The starting design was a 66-residue minibinder that laid its first helix across the protein component of ribonuclease P from Bacteroidota, with its third helix and loops adding support.

Target sequence: MQKAERLSSKKEIALLFKAGQNFFIAPLQVIYLHNQNLSENLLQAAFTVSKRKMPLAVNRNRIKRLMREAYRLNNSELKALLLEKKIPLSVVFIYTGNNLTTFNEIENKFKLVLKRLHATFSSDK

Starting binder: MTEEEKDELEQAIFAATISLMMAHFRANGVNPESIKEFEEIFRVVQKFVKKRYGIDIDIEDYRDLL

Predicted starting complex, target first:
């Protein structure tokens, strides 16, 4: 994932938690914000995994890699919509599962999450 | 309760807790004091949910991002 597509600013992440919206499609908690501070990329994302449910760092890093790949492979329609409507969006994806998962399983959930985001901003003006 | 019912309830409570956290930060800003205040509120919710439903919940993930 390109550096410009990473949501890494503490200020922007704090704004997302302060002013954003959220939904849950198990095992993914999603927090998002129509973020006017994005300058070049209209879609920035961050990925995290629950330390309580996944105590081993190696397993959390594996899940993060699977999430980033699932997101990267499936975000093109959302990117196109956001570009067309000029909507800067920041998103945090939180994995809340207790166990490792397969790429195919997490990809299917990312397709649902990204489709819901697409639907949300399709109706946005 | 079945395991599926517990999972559904846990997920609903987690989503509601995230919504409460965001409302708290909307009202008070995101800073060390408001984060600490929310953690105190969360511990009360966590104790209640554990006692009432036998469910452990955690929102530690937001701290790693902030």
């Amino acid at each position: 994932m390109q550096k410009a597509e990473r949501l890494s600013s503490k200020k922007e992440i704090a704004l997302l938690f302060k002013a954003g919206q959220n939904f849950f499609i198990a095992p993914l908690q999603v927090i998002y914000l129509h973020n006017q501070n994005l300058s070049e990329n209209l879609l920035q994302a961050a990925f995290t995994v629950s330390k309580r449910k996944m105590p081993l760092a190696v397993n959390r890093n594996r899940i993060k890699r699977l999430m980033r790949e699932a997101y990267r492979l499936n975000n093109s329609e959302l990117k196109a919509l956001l570009l067309e409507k000029k909507i800067p969006l920041s998103v945090v994806f939180i994995y809340t599962g207790n166990n490792l998962t397969t790429f195919n399983e997490i990809e299917n959930k990312f397709k649902l999450v990204l489709k819901r985001l697409h639907a949300t901003f399709s109706s946005d003006k | 309760m079945t395991e599926e019912e517990k999972d559904e309830l846990e997920q609903a409570i987690f989503a509601a807790t995230i919504s409460l956290m965001m409302a708290h930060f909307r009202a008070n800003g995101v800073n060390p004091e408001s984060i600490k205040e929310f953690e105190e509120i969360f511990r009360v919710v966590q104790k209640f949910v554990k006692k009432r439903y036998g469910i452990d919940i955690d929102i530690e993930d937001y701290r790693d991002l902030l």

The binder's M21, M22, Y62, L65 and L66 gathered around target F17. Binder I18 rested on the target's strands, while D58 and D64 met the basic loop carrying target K51 and R52. All structures and binding outcomes here were computed rather than measured.

## Candidate 1: A15P+I57L

Binder A15, in the first helix, grazed target N22, F24 and Q29, and loop residue I57 brushed target R52. The variant's affinity was estimated to be higher than the starting design's, making it the current lead.

P15 settled against target F24, while L57 made no lasting contact. Binder F25 also reached target F17, and binder D61 hydrogen-bonded to the backbone of target R52. The binder may have reseated itself, but neither mutation can be credited alone.

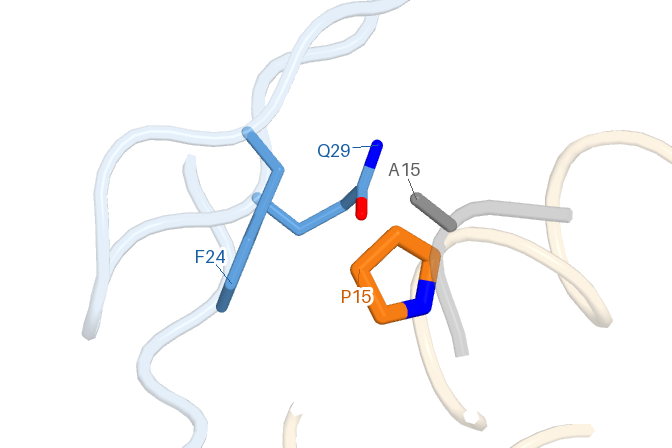
A15P near target F24 and Q29, with the old side chain gray, the new one orange and target residues blue. Here and below, any dashes link polar atoms that lie close in one sampled model; the text goes by what most predictions agree on, which may be fewer bonds.

## Candidate 2: D64I

Binder D64, in the third helix, formed a salt bridge with target K51. Under D64I, the interface was predicted to become weaker than the current lead's. Isoleucine touched target T48 instead, which apparently did not repay the lost charge pair.

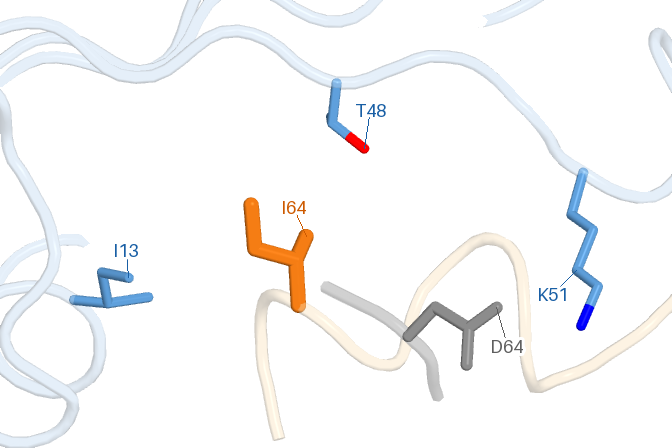
D64I with target I13, T48 and K51.

## Candidate 3: I18V

Binder I18, in the first helix, lay against target Q29 and I31. With I18V, the complex was expected to form less readily. No reliable pose emerged, though losing a methyl group may have loosened the packing.

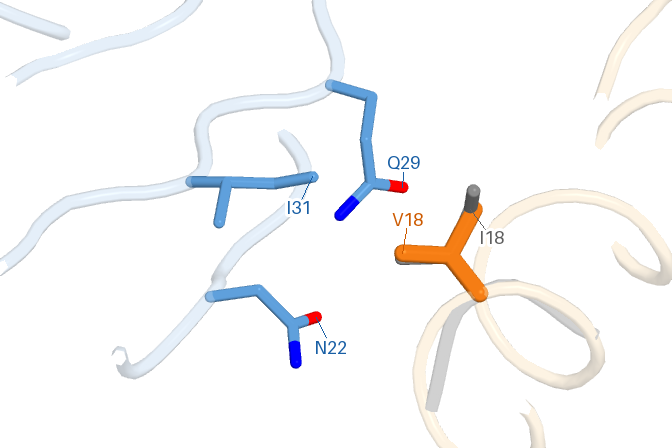
I18V beside target N22, Q29 and I31.

## Candidate 4: I18L

This mutation moved the branch point of the same side chain, over target Q29 and I31. Estimated affinity fell far below the current lead's, and the binder's placement was uncertain. Since leucine and isoleucine are the same size, shape probably mattered.

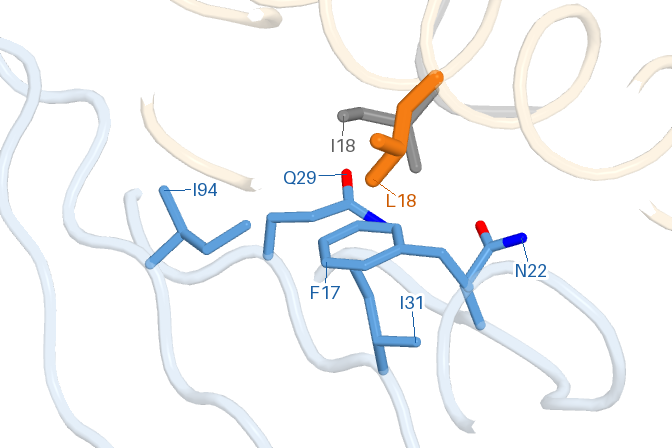
I18L among target F17, Q29, I31 and I94.

## Candidate 5: L65I

Binder L65, in the third helix, touched target F17 and I94. The modelled interface became weaker under L65I. Isoleucine kept both partners, but binder D64 lost its salt bridge to target K51, perhaps because branching nearer the backbone shifted the helix.

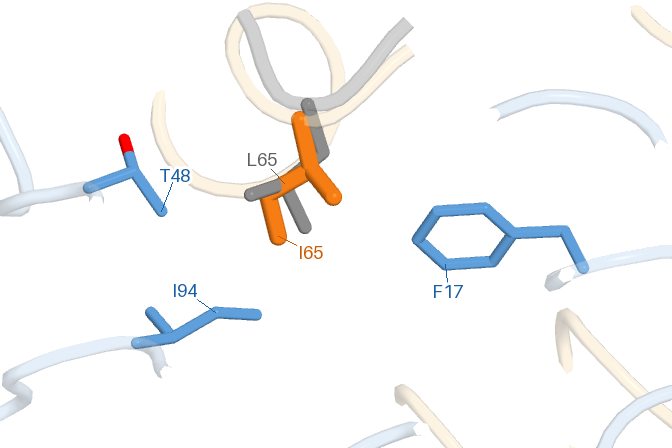
L65I with target F17, T48 and I94.

## Candidate 6: E10D+F25D

In the binder's first helix, E10 formed salt bridges with target R52 and K53, and F25 leaned on target F17. With both mutations, the complex was predicted to form far less readily. There was no dependable pose. Placing a charge against target F17 was a plausible cost, although F25D was never tested alone.

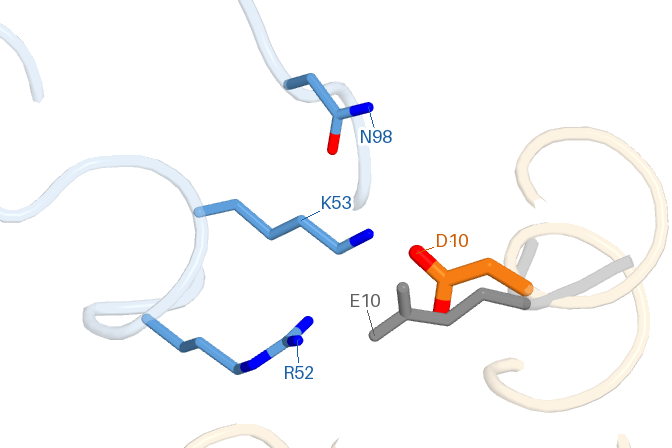
E10D laid onto the earlier design's pose, near target R52, K53 and N98.

## Candidate 7: E10K

E10K reversed the binder charge paired with target R52 and K53. Affinity was estimated to be close to that of the current lead, which stayed in place. Lysine only skimmed those residues, suggesting that the salt bridges had added little overall.

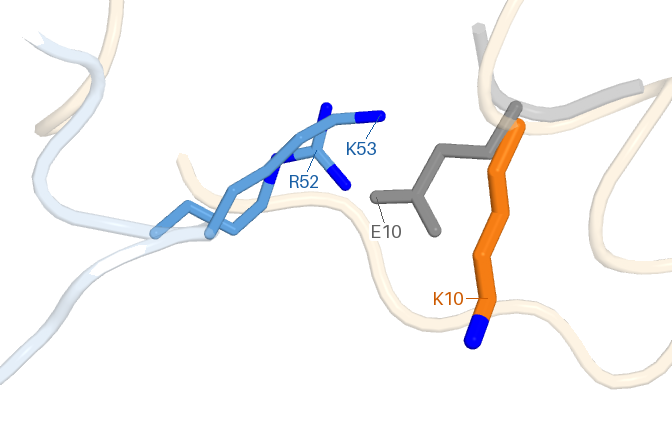
E10K beside target R52 and K53.

## Candidate 8: L66W

The binder's last residue, L66, rested on target F17. Under L66W, the interface was predicted to become much weaker. The binder could not be placed with confidence, so crowding by the bulky indole remained a guess.

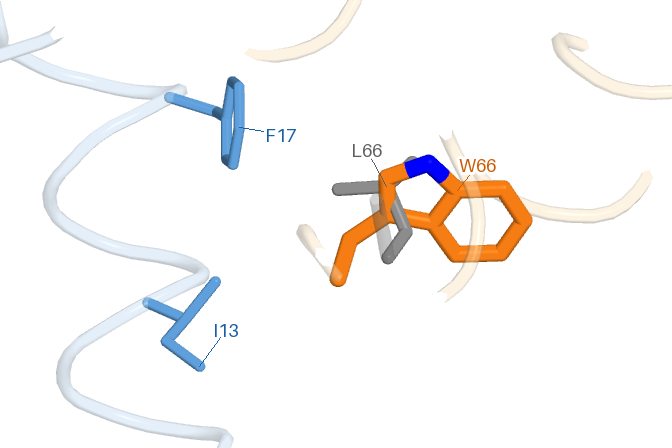
L66W near target I13 and F17.

## Candidate 9: M21K+M22V

Both of these first-helix methionines touched target F17, and M22 also spanned target G20, Q21, N22 and I31. The mutated binder was expected to form its complex far less readily. Its pose was unresolved. Added charge and shorter reach could each have disrupted this greasy patch.

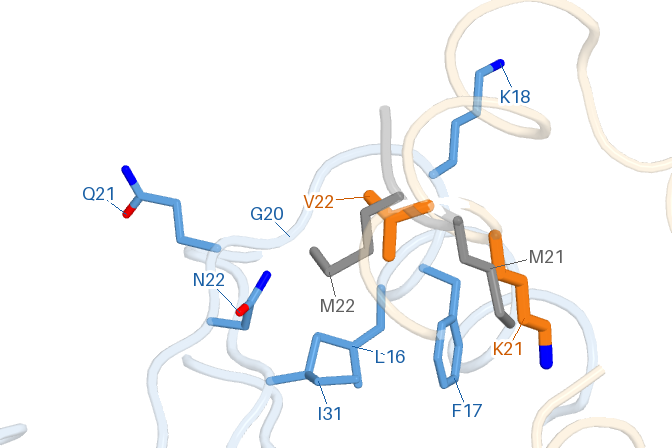
M21K+M22V with target F17, G20, Q21, N22 and I31.

## Candidate 10: D58E

In the current lead, binder loop residue D58 had no consistent partner. The D58E variant's estimated affinity was lower. Glutamate reached target K53, but the binder lost F14's contact with target I94, F25's with target F17, and D61's hydrogen bond to target R52. The longer side chain may have nudged the binder out of position.

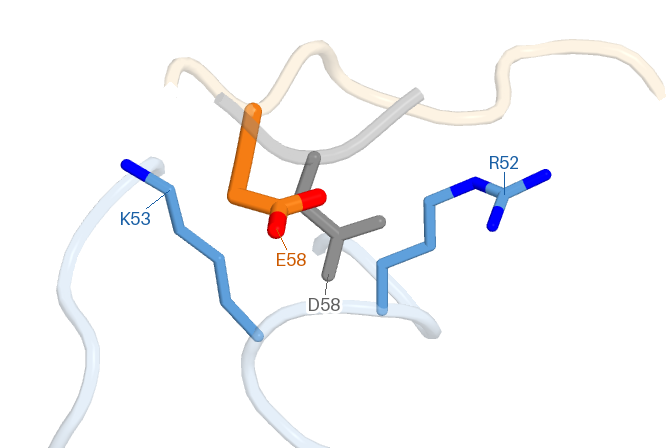
D58E near target R52 and K53, with the old binder laid onto the new pose.

## Candidate 11: D7Y

Binder D7, early in the first helix, made only glancing contact with target N98. Under D7Y, the computed interface became much stronger, and this became the current lead.

Tyrosine lay against target N98, and binder Q11 gained contact with target T96, although binder D61 stopped packing against target R52. The ring probably extended the interface over a loop that aspartate could hardly reach.

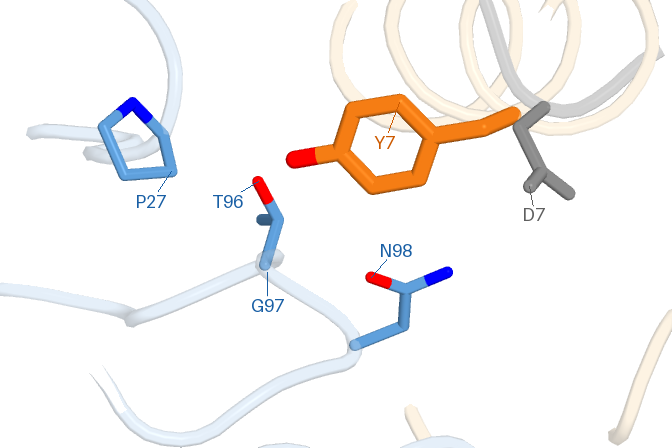
D7Y with target P27, T96, G97 and N98.

## Candidate 12: P15M+R26W

Binder P15 sat on target F24. Further along that helix, R26 touched target A19 and hydrogen-bonded to the backbone of target G20. With both replaced, the complex was predicted to form far less readily. No trustworthy pose was available, and losing either the proline's fit or the arginine's bond could have been responsible.

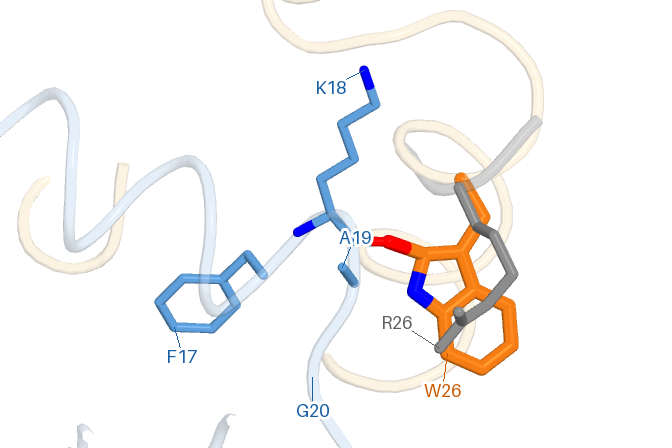
R26W near target F17, K18, A19 and G20.

## Candidate 13: P15Y+L65M

Binder P15 met target F24, while binder L65 now touched target F17, T48 and I94. The variant's affinity was estimated to be far below the current lead's. Y15 contacted target F23 and F24, and M65 kept target F17 and I94 but not T48. These modest changes did not explain so large a drop.

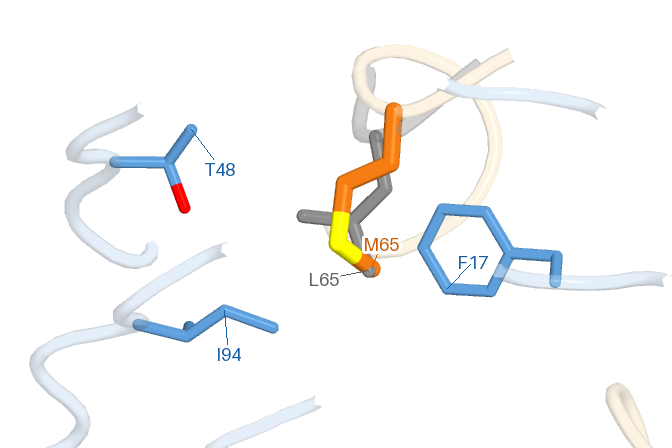
L65M with target F17, T48 and I94.

## Candidate 14: I18V

I18V returned, now in the binder carrying Y7, where I18 still lay on target Q29 and I31. The interface was predicted to become much weaker. Valine kept both partners and added target N22, so it may have touched the same surface while filling it less snugly.

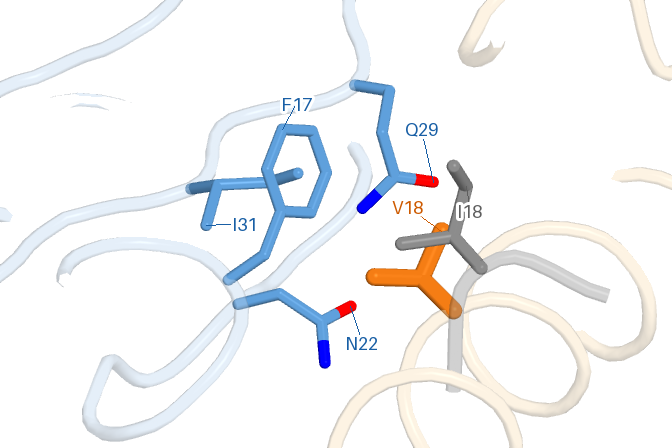
I18V among target F17, N22, Q29 and I31.

## Candidate 15: D58S

By now, binder D58 rested against target R52. With D58S, the complex was expected to form more readily, and the mutation joined the current lead. Serine kept that contact, while binder D61 lost its hydrogen bond to the same arginine's backbone. A small, neutral residue may have suited the loop, but the contacts offered no clear reason.

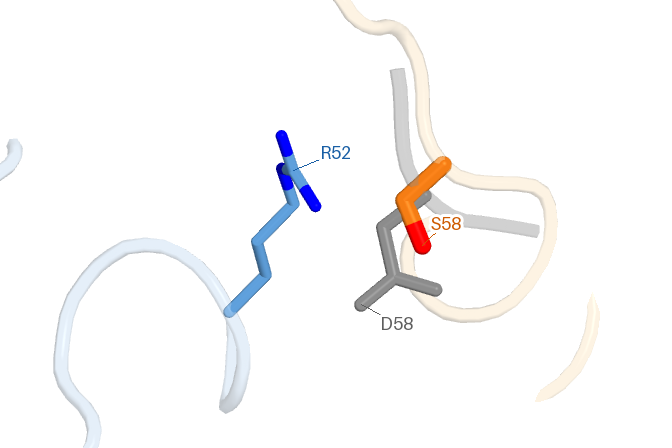
D58S beside target R52.

## Candidate 16: I18M

I18M put a flexible, unbranched chain where binder I18 met target Q29 and I31. Estimated affinity was far lower than the current lead's. Methionine retained both contacts and added target F17, suggesting that extra reach could not replace isoleucine's compact shape.

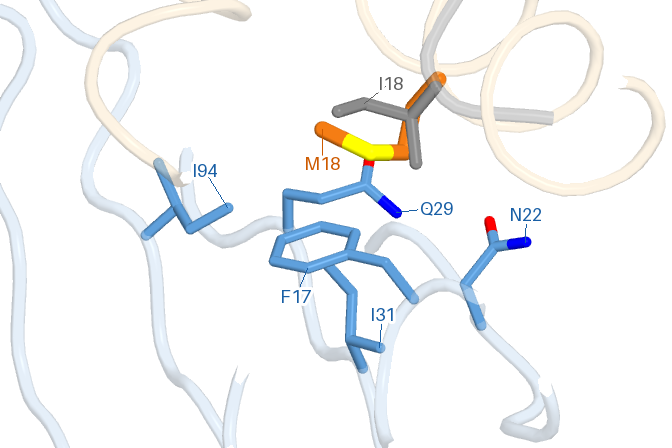
I18M among target F17, Q29, I31 and I94.

## The final design

The best design carried D7Y+A15P+I57L+D58S. It was predicted to bind far better than the starting design, with a confidently modelled interface.

Final binder: MTEEEKYELEQAIFPATISLMMAHFRANGVNPESIKEFEEIFRVVQKFVKKRYGIDLSIEDYRDLL

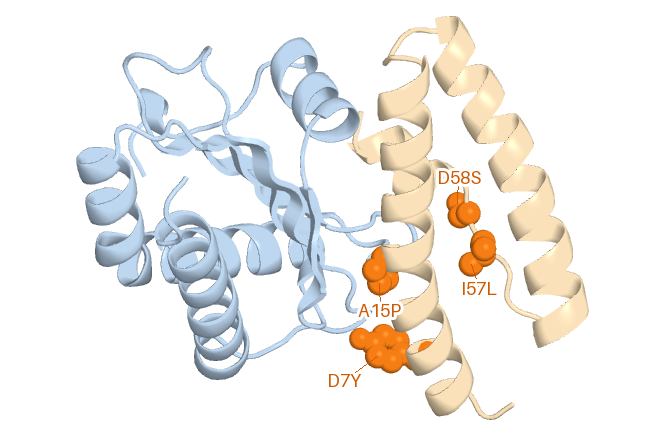
The final complex, with the target pale blue, the binder pale orange and side chains changed from the start as orange spheres.

## What this target wants

The predictions favored a closely fitted hydrophobic core, with binder M21, M22, F25, L65 and L66 around target F17, and binder F14 and I18 on the strands. Isoleucine at binder position 18 was the clearest preference, beating valine, leucine and methionine. Leucine was preferred to isoleucine at 65 and to tryptophan at 66.

At the binder's edges, they favored tyrosine at 7 against target G97 and N98, serine over either acid at 58, and aspartate over isoleucine at 64, while position 10 tolerated charge reversal. Binder Q11, S19, R26 and D61 supplied hydrogen bonds.

The main things to avoid were reshaped core side chains, even conservative ones. Paired mutations also argued, less conclusively, against placing charges beside target F17 or replacing binder P15 and R26 with bulkier residues.